Nanobody design against Clostridium PAI 1

The target is protease synthase and sporulation negative regulatory protein PAI 1, from Clostridium.

Target sequence: MKVALKKCTLNDLFTLKELSIINYVDTYGQDNTPVNMAKYIDKSFSVEKLSREIINENSGVYFMYIDDMLGGYVKLNKYKAQKDIKNPRSMEIEKIYILKDYQGKDIVEEFIEQVIKVARNDSKEFIWLGICERNDREISFYERNGFKEIGKHSFKVGEKLETKFIMHKYIK

Starting nanobody, numbered sequentially rather than by an antibody scheme: QLQLVESGGGLVQAGGSMRLSCAASGTFSFLRMGWHRQAPGKQRELVAKIIRDYPFYDDSVKGRFTISRDNTKNTVYLQMNSLKVEDTAVYYCAAVLVRNFRPVYWGQGTQVTVSS

Computed backbone of the complex, before any changes:
Amino acid sequence: MKVALKKCTLNDLFTLKELSIINYVDTYGQDNTPVNMAKYIDKSFSVEKLSREIINENSGVYFMYIDDMLGGYVKLNKYKAQKDIKNPRSMEIEKIYILKDYQGKDIVEEFIEQVIKVARNDSKEFIWLGICERNDREISFYERNGFKEIGKHSFKVGEKLETKFIMHKYIK
Amino acid sequence: QLQLVESGGGLVQAGGSMRLSCAASGTFSFLRMGWHRQAPGKQRELVAKIIRDYPFYDDSVKGRFTISRDNTKNTVYLQMNSLKVEDTAVYYCAAVLVRNFRPVYWGQGTQVTVSS
């Protein structure tokens, strides 16, 4: 299977909106009412918000093509757009979405290699992401792919204190 | 090559019920299917849509209409209960394929007439 990343432009706004909505529904549909989902969609995936993400020079939204078929997207951040690490030589993987129709394939390893290419072309030395500490399966996956924990960040979700591990991979 | 064929429309008295069906030709996978309607002299408006397995409704039909799909028959349904005269319109099936997101595919429409 062949994975390719193509950076979104403003011409891709409608497509990105549809993918964002499907990602949201796939992720939160079992835990939300349709009314609440519709409200969130209208607020969070507006043309204005998605346009700002596309044109932000310190972020990139990339479509993920799997054997030339649109299969998902990824958001990559650098410099001040990074959430936890502000290192000028690192690039954050903020989110990954793969359509359910392509899940259960060995796509994520090829995806990581394509992200490394983007990061290297931007003279970055590290890629990193945050993973909730309770997500043992995801942590183990990234460890097998050469990521290691370099820190953690605690935050509140409602009344509950949650912790995410900051995991990075050296790519230089 | 994708065709969407609506059926089930017709004449019904206010307070009655009607079920619309939309069958898709072929073996396509859909991200979104739905129903729109166009009353005389008005613009086409969303009635209901189903994204994956999650239904969404316009406020004017909430509680009265139910959208569902049968993936084994590649068919989407609109169950319309407690029909009102203002529900009179041509009803169009719409779909968006998994393969791409750009063209919304439309059916030919089916007339629903609600008499008082």
């Amino acid at each position: 299977m062949k994975v390719a990343l193509k950076k979104c432009t403003l011409n891709d706004l409608f497509t990105l909106k549809e993918l964002s909505i499907i990602n949201y529904v796939d992720t939160y549909g079992q835990d939300n009412t349709p009314v609440n989902m519709a409200k969130y969609i209208d607020k969070s995936f507006s043309v204005e918000k998605l346009s700002r993400e596309i044109i932000n020079e310190n972020s990139g939204v990339y479509f993920m093509y799997i054997d030339d078929m649109l299969g998902g997207y990824v958001k990559l951040n650098k410099y001040k757009a990074q959430k936890d690490i502000k290192n000028p030589r690192s690039m954050e993987i903020e989110k990954i979405y793969i359509l359910k129709d392509y899940q259960g394939k060995d796509i994520v390893e090829e995806f990581i290699e394509q992200v490394i290419k983007v990061a290297r072309n931007d003279s970055k030395e590290f890629i990193w992401l945050g993973i909730c500490e309770r997500n043992d399966r995801e942590i183990s996956f990234y460890e097998r792919n050469g990521f290691k924990e370099i820190g953690k960040h605690s935050f509140k979700v409602g009344e509950k204190l949650e912790t995410k591990f900051i995991m990075h991979k050296y790519i230089k | 090559q994708l065709q969407l064929v609506e059926s089930g429309g017709g004449l019904v008295q206010a307070g009655g019920s009607m079920r619309l069906s939309c069958a898709a030709s072929g073996t396509f996978s859909f991200l979104r299917m739905g129903w729109h309607r166009q009353a005389p002299g008005k613009q086409r408006e969303l009635v209901a849509k189903i994204i994956r397995d999650y239904p969404f409704y316009d406020d004017s039909v909430k509680g009265r209409f139910t959208i569902s799909r049968d993936n084994t028959k590649n068919t989407v349904y609109l169950q319309m209960n407690s029909l009102k005269v203002e529900d009179t319109a041509v009803y169009y099936c719409a779909a968006v394929l998994v393969r791409n997101f750009r063209p919304v595919y439309w059916g030919q429409g089916t007339q629903v007439t609600v008499s008082s």

All structures and binding outcomes here are computed predictions, and none comes from an assay.

The first variant makes the binder edits Tyr54→Leu/Arg102→Gly. In CDR2, Tyr54 rests on target Val25, Gly29 and Met37 and hydrogen-bonds to the backbone of Gln30, while Arg102 in CDR3 only grazes target Asn11. The pair is predicted to be harmless but brings no gain, so the starting design is kept. Leu54 lies against target Val25, Pro34 and Met37 without the hydrogen bond, and Gly102 has no lasting contact. Leucine probably covers enough of this nonpolar patch to stand in for the ring.

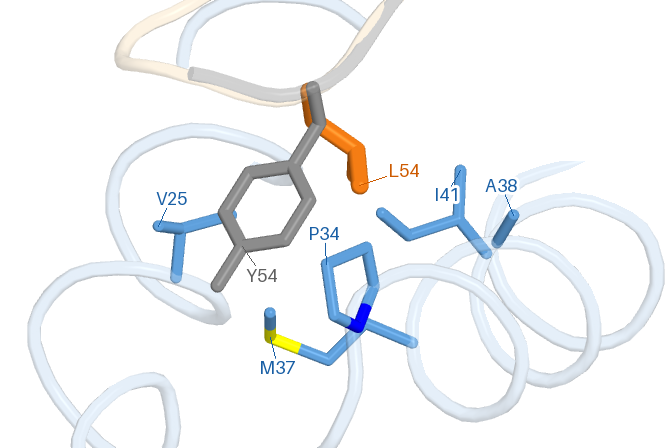
Tyr54→Leu near target Val25, Pro34 and Met37, with the old side chain gray, the new one orange and target residues blue. Dashes in these pictures mark polar contacts in a single prediction; the text follows the consensus of the predictions, so the two can differ.

Next comes Leu31→Ser/Val96→Ile/Val98→His. Leu31 in CDR1 leans on target Ile22. In CDR3, Val96 has no consistent partner and Val98 sits against target Asp101. The variant is predicted to bind more tightly and becomes the best design so far. Ile96 now reaches target Phe14 and Glu18, His98 hydrogen-bonds to Asp101, and Ser31 only brushes Ile22. The added reach and hydrogen bond may outweigh the lost leucine contact, though no edit can be credited alone.

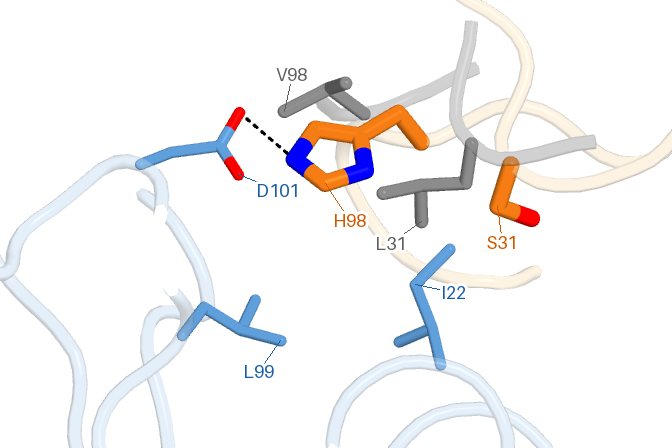
Val98→His and Leu31→Ser, with target Ile22, Leu99 and Asp101.

On that design, Arg52→Leu/Tyr54→Val/Arg102→Glu is tried. Arg52 in CDR2 lies along target Ile22 and forms salt bridges with Asp26 and Asp101. Tyr54 covers target Val25, Gly29 and Met37, and Arg102 skims Phe14. Predicted affinity is far lower, and the edits are dropped. The calculation finds no reliable placement for the binder, so there are no new contacts to read. Leucine cannot pair with the aspartates, which is one plausible cause.

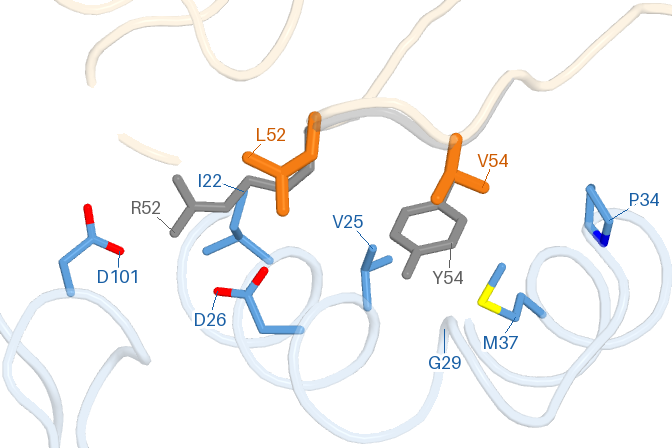
Tyr54→Val and Arg52→Leu, with target Val25, Asp26, Met37 and Asp101.

His98→Ile/Arg102→Glu changes only CDR3, where His98 hydrogen-bonds to target Asp101 and Arg102 makes glancing contact with Phe14. The pair is predicted to boost binding, and both edits enter the best design so far. Ile98 settles against target Leu99, while Glu102 rests on Phe14 and hydrogen-bonds to Thr15. A nonpolar partner for the leucine and a closer fit at binder position 102 seem together to be worth more than the histidine's hydrogen bond.

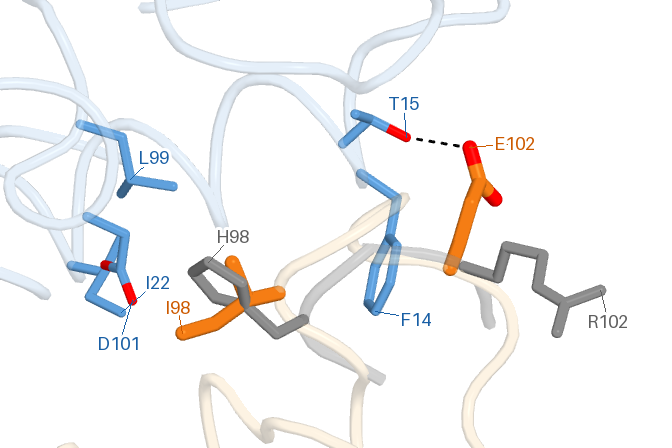
His98→Ile and Arg102→Glu, with target Phe14, Thr15, Leu99 and Asp101.

The following variant is Ser31→Trp/Ile51→Arg/Glu102→Gln. Ser31 is just within reach of target Ile22, Ile51 in CDR2 touches Val25, and Glu102 engages Phe14 and Thr15. The set is strongly disfavored by the calculation, and no dependable complex emerges. A bulky ring and a new charge beside the target's nonpolar Ile22 and Val25 may be hard to accommodate.

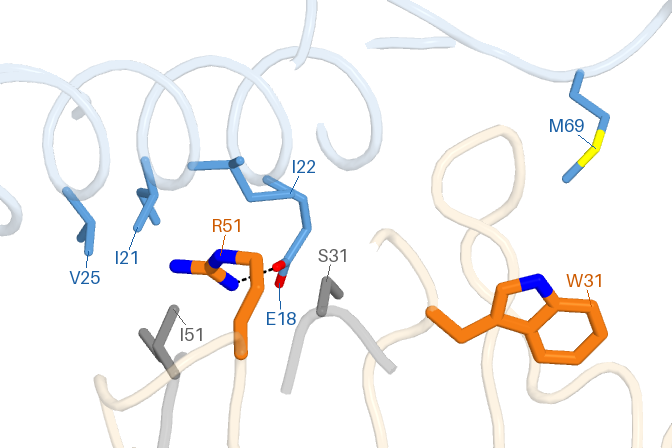
Ile51→Arg and Ser31→Trp, with target Glu18, Ile21, Ile22 and Val25.

Arg52→His/Glu102→Phe replaces the arginine that bridges target Asp26 and Asp101 and the glutamate that bonds to Thr15. It is predicted to be very harmful, leaving the binder's position uncertain. Histidine is shorter than arginine and mostly uncharged, so it probably cannot maintain the salt bridges. The phenylalanine's effect cannot be separated out.

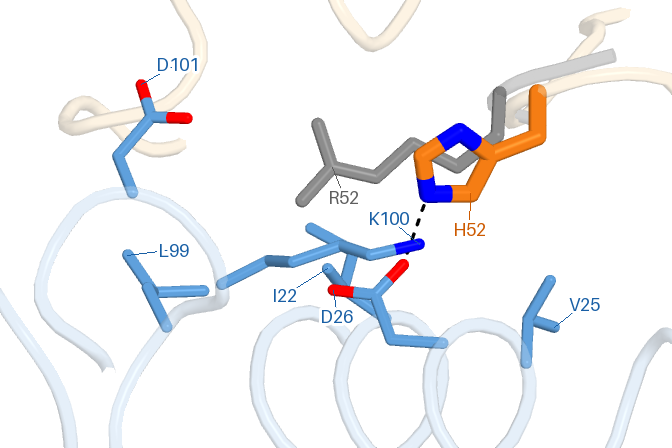
Arg52→His, with target Ile22, Asp26 and Asp101.

Arg52→Leu/Phe56→Leu/Phe101→Leu alters the same arginine and two aromatic residues. Phe56 in CDR2 covers target Pro34, Met37 and Ala38, and Phe101 in CDR3 nestles among target Glu18, Leu19, Ile22, Leu70 and Leu99. The variant is predicted to bind much more weakly and has no trustworthy bound structure. Lost charge pairing, reduced nonpolar surface or both could be responsible.

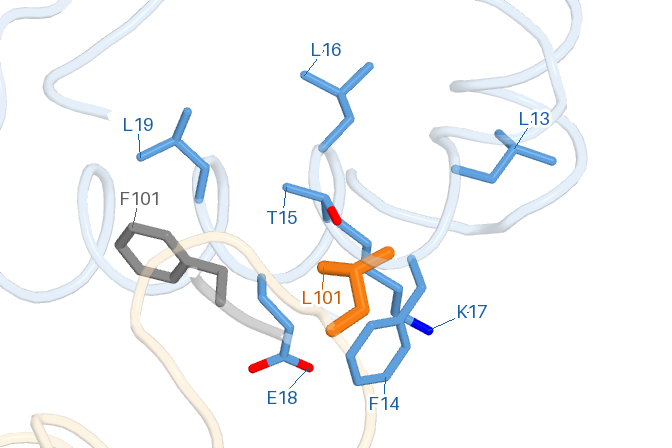
Phe101→Leu, with target Phe14, Thr15, Glu18 and Leu19.

In Arg52→Tyr/Tyr54→Asn/Val104→Tyr, the outgoing residues meet the target at its aspartates, its Val25 and Met37 patch, and its Phe14, respectively, with Val104 reaching from CDR3. The combination is predicted to diminish binding sharply, and the new contacts cannot be assigned. Tyrosine has no positive charge for the aspartates and asparagine offers little to a nonpolar patch, so either may contribute.

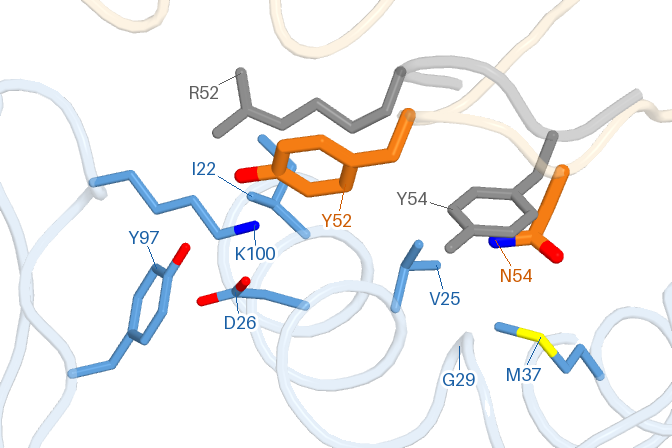
Arg52→Tyr and Tyr54→Asn, with target Val25, Asp26, Gly29 and Met37.

Next is Tyr54→Arg/Phe56→Asn/Ile96→Gln. The two rings cover the target surface around Val25, Pro34, Met37 and Ala38, and Ile96 lies on Phe14 and Glu18. Predicted affinity is much lower, with no clear binding arrangement even though the binder retains Arg52. All three edits put strongly polar groups where largely nonpolar side chains fit, which suggests that the salt bridges cannot hold the interface alone.

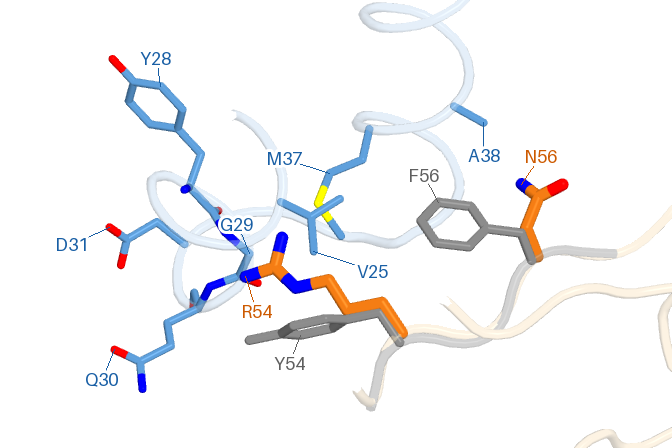
Tyr54→Arg and Phe56→Asn, with target Val25, Gly29, Met37 and Ala38.

Arg52→His/Ile98→Asn/Glu102→His changes the partners of the target's aspartates, its Leu99, and its Phe14 and Thr15. This variant is heavily disfavored by the calculation, which cannot place it with confidence. Loss of the arginine is again a suspect, perhaps compounded by a polar asparagine facing target Leu99.

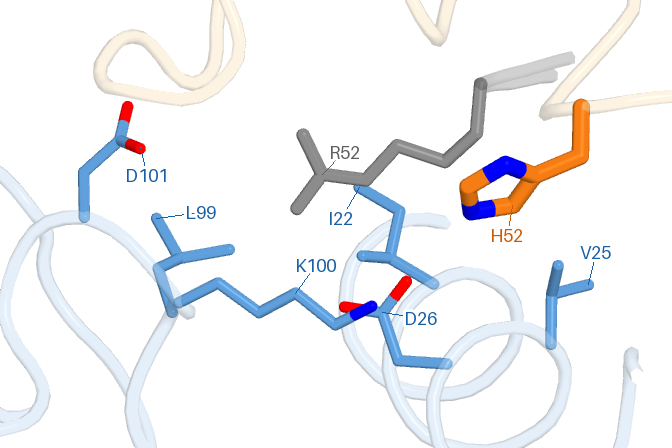
Arg52→His, with target Asp26, Leu99, Lys100 and Asp101.

Tyr54→Val/Phe56→Leu/Glu102→Gly exchanges the rings that meet at target Met37, along with the glutamate beside target Phe14 and Thr15. It is predicted to bind more weakly and is set aside. The binder shifts, bringing Val54 onto target Val25, Met37 and Ala38 and Leu56 onto Ile21, Ala38 and Ile41, while Gly102 has no regular partner. Binder Lys49 and Lys62 gain salt bridges to target Glu18 and Asp42, but Arg52 loses target Asp101, Ile96 leaves Phe14, and Arg99 leaves Met69. The smaller side chains appear to let the binder slide at the expense of its CDR3 contacts.

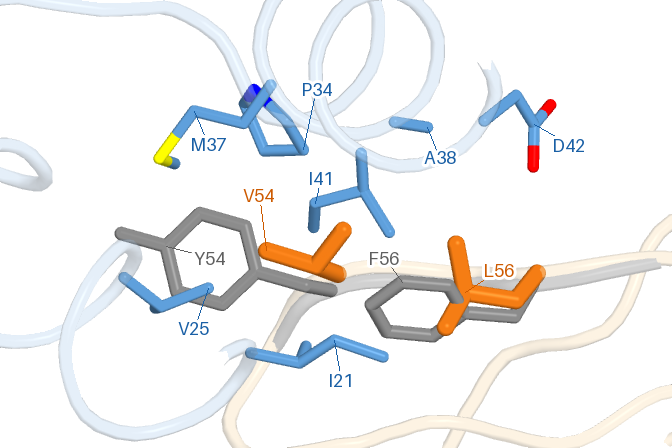
Tyr54→Val and Phe56→Leu, with target Ile21, Val25, Met37, Ala38 and Ile41.

Phe56→Leu/Ile96→Tyr starts with Phe56 on target Pro34, Met37 and Ala38 and Ile96 on target Phe14 and Glu18. The pair is predicted to be very harmful. The binder moves so that Leu56 takes over target Phe14 and Glu18, and Tyr96 finds no stable contact. Despite some new packing elsewhere, Arg52 loses its salt bridges to target Asp26 and Asp101. Tyrosine may be too large for position 96, and leucine may anchor CDR2 less well than phenylalanine.

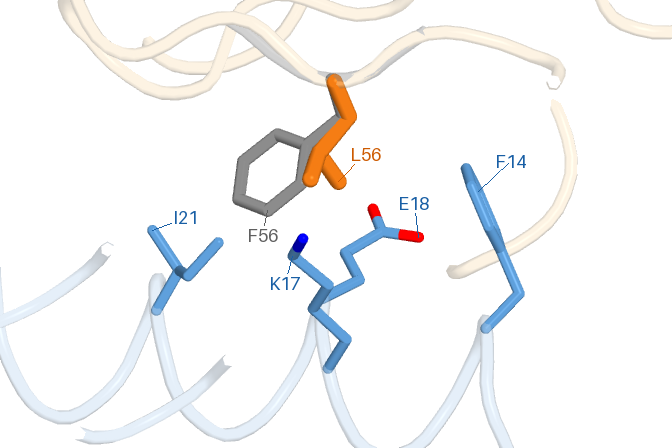
Phe56→Leu, with target Phe14, Lys17, Glu18 and Ile21.

The next variant is Ile51→Tyr/Arg99→Tyr/Asn100→Ser. Ile51 touches target Val25. In CDR3, Arg99 lies on target Met69 and shares a backbone hydrogen bond with Leu70, while Asn100 grazes Thr15 and Leu70. Predicted affinity is far lower, and the modelled complex is unreliable. The contacts do not reveal which edit is responsible.

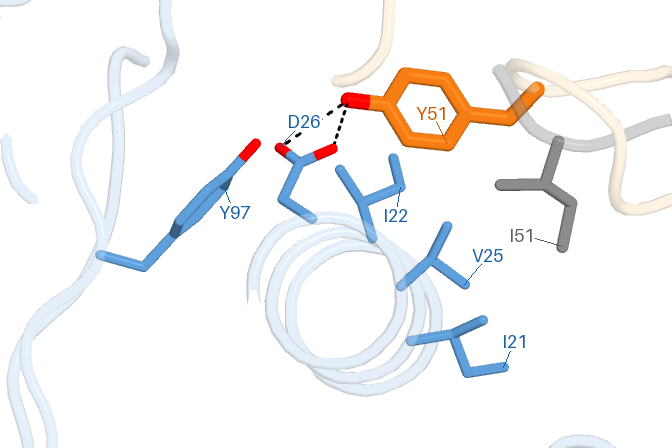
Ile51→Tyr, with target Ile21, Ile22 and Val25.

Ser31→Tyr/Arg52→Asn/Asn100→Tyr changes the salt-bridging arginine and two residues in light contact, Ser31 with target Ile22 and Asn100 with target Thr15 and Leu70. It is predicted to diminish binding greatly and yields no convincing placement. Asparagine probably lacks the reach and charge that the aspartates call for, and the added rings may also crowd the interface.

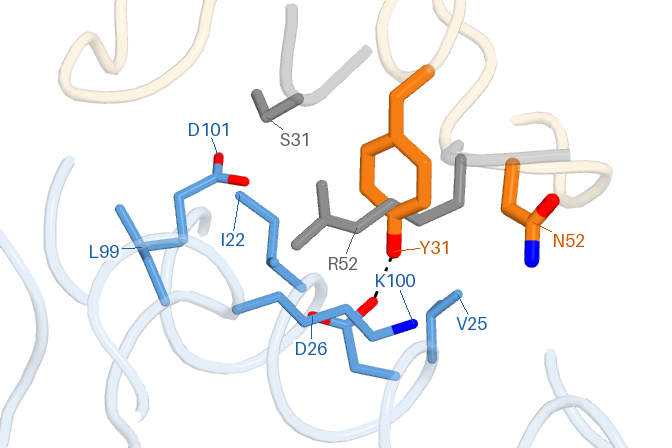
Arg52→Asn and Ser31→Tyr, with target Ile22, Asp26 and Asp101.

Arg52→Lys/Tyr54→Arg stays within CDR2, where Arg52 pairs with the target's aspartates and Tyr54 covers its Val25, Gly29 and Met37. The pair is strongly disfavored by the calculation, and its binding geometry is unresolved. Lysine keeps the charge but lacks arginine's broad, hydrogen-bonding guanidinium group. That may matter, although a charge at position 54, facing a nonpolar patch, could equally explain the result.

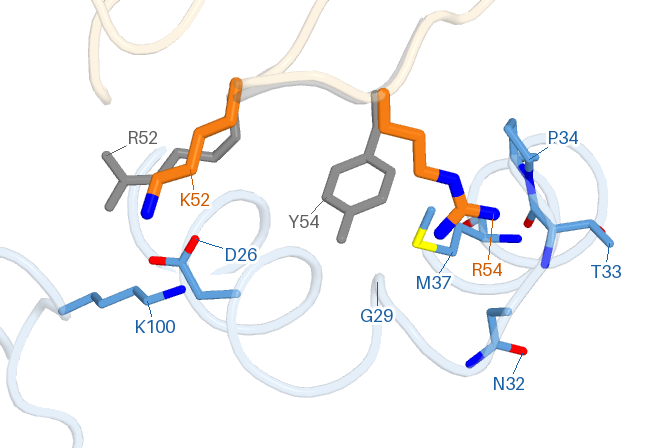
Tyr54→Arg and Arg52→Lys, with target Asp26, Gly29, Pro34 and Met37.

Ile51→Tyr/Phe101→His/Glu102→Trp follows. Ile51 touches target Val25, Phe101 sits among target Glu18, Leu19, Ile22, Leu70 and Leu99, and Glu102 engages Phe14 and Thr15. Predicted affinity is higher, making this the best design so far. Trp102 takes over the phenylalanine's site, also touching target Thr15 and hydrogen-bonding to the backbone of Leu70, while His101 only brushes Thr15 and Tyr65. Tyr51 spreads over target Glu18, Ile21, Ile22 and Val25 and hydrogen-bonds to Glu18. Nearby, Tyr54 trades its bond to the target backbone at Gln30 for bonds at Asn32 and Thr33.

The likely advantage is that Tyr51 and Trp102 each combine broad packing with a hydrogen bond, though their shares are unknown. The result also suggests that the earlier variant containing Tyr51 suffers from its different CDR3 rather than from that tyrosine alone.

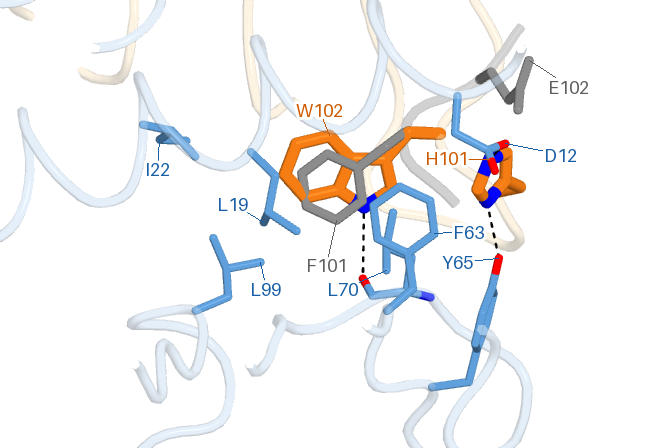
Phe101→His and Glu102→Trp, with target Leu19, Ile22, Tyr65, Leu70 and Leu99.

From there, Tyr51→Ile/Tyr54→Val/Trp102→Glu is tried. Tyr51 lies along the target helix from Glu18 to Val25, Tyr54 covers target Val25, Gly29, Pro34 and Met37, and Trp102 occupies the leucine-rich site. The variant is predicted to bind far more weakly and is not kept. Ile51 reaches only target Val25, Val54 retains some packing without the hydrogen bonds, and Glu102 makes no lasting contact. Binder Ile98 and Arg99 gain contacts, including a salt bridge from Arg99 to target Asp101, but these do not compensate. With histidine still at binder position 101, neither phenylalanine nor tryptophan fills the leucine-rich site, which probably adds to the loss.

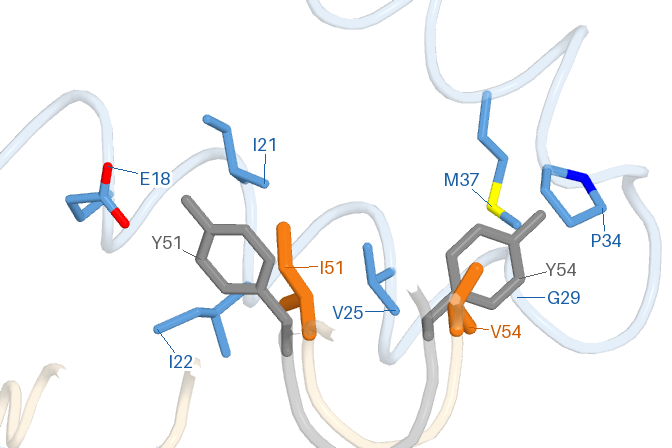
Tyr54→Val and Tyr51→Ile, with target Glu18, Ile22, Val25, Pro34 and Met37.

The best design overall is the one produced by Ile51→Tyr/Phe101→His/Glu102→Trp. Relative to the starting nanobody it carries Leu31→Ser/Ile51→Tyr/Val96→Ile/Val98→Ile/Phe101→His/Arg102→Trp. It is predicted to bind far more tightly than the start, and its interface is modelled with confidence.

Final sequence: QLQLVESGGGLVQAGGSMRLSCAASGTFSFSRMGWHRQAPGKQRELVAKIYRDYPFYDDSVKGRFTISRDNTKNTVYLQMNSLKVEDTAVYYCAAILIRNHWPVYWGQGTQVTVSS

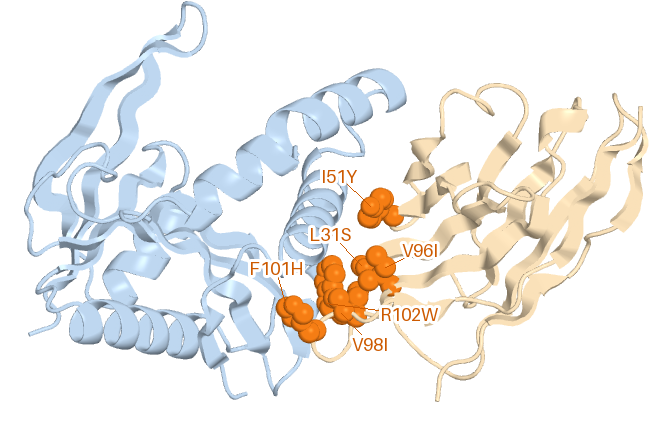
The whole final complex, with the target pale blue, the binder pale orange and side chains that differ from the start as orange spheres.

Against this target, the predictions favor broad aromatic packing supported by salt bridges. Binder Arg52 pairs with target Asp26 and Asp101, and binder Arg32, which is never edited, pairs with Glu18. Every variant replacing Arg52 is strongly disfavored, even with lysine, although each carries other edits too. The favored CDR2 also has tyrosine at 51 along the target's Glu18 to Val25 helix, and rings at 54 and 56 over target Val25 and Met37. Leucine appears tolerable at 54 in the starting design.

In CDR3, the predictions favor a large aromatic side chain among target Leu19, Ile22, Leu70 and Leu99, supplied by Phe101 or, in the best design, Trp102. Around it, they favor branched nonpolar residues, with Ile96 and Val104 on target Phe14 and Ile98 on target Leu99, while Arg99 rests on target Met69. With the caution that edits are always judged in combination, the predictions argue against replacing Arg52, putting small or strongly polar residues at 54 and 56, adding bulky rings at 31 or 96, or leaving the target's leucine-rich site without an aromatic partner.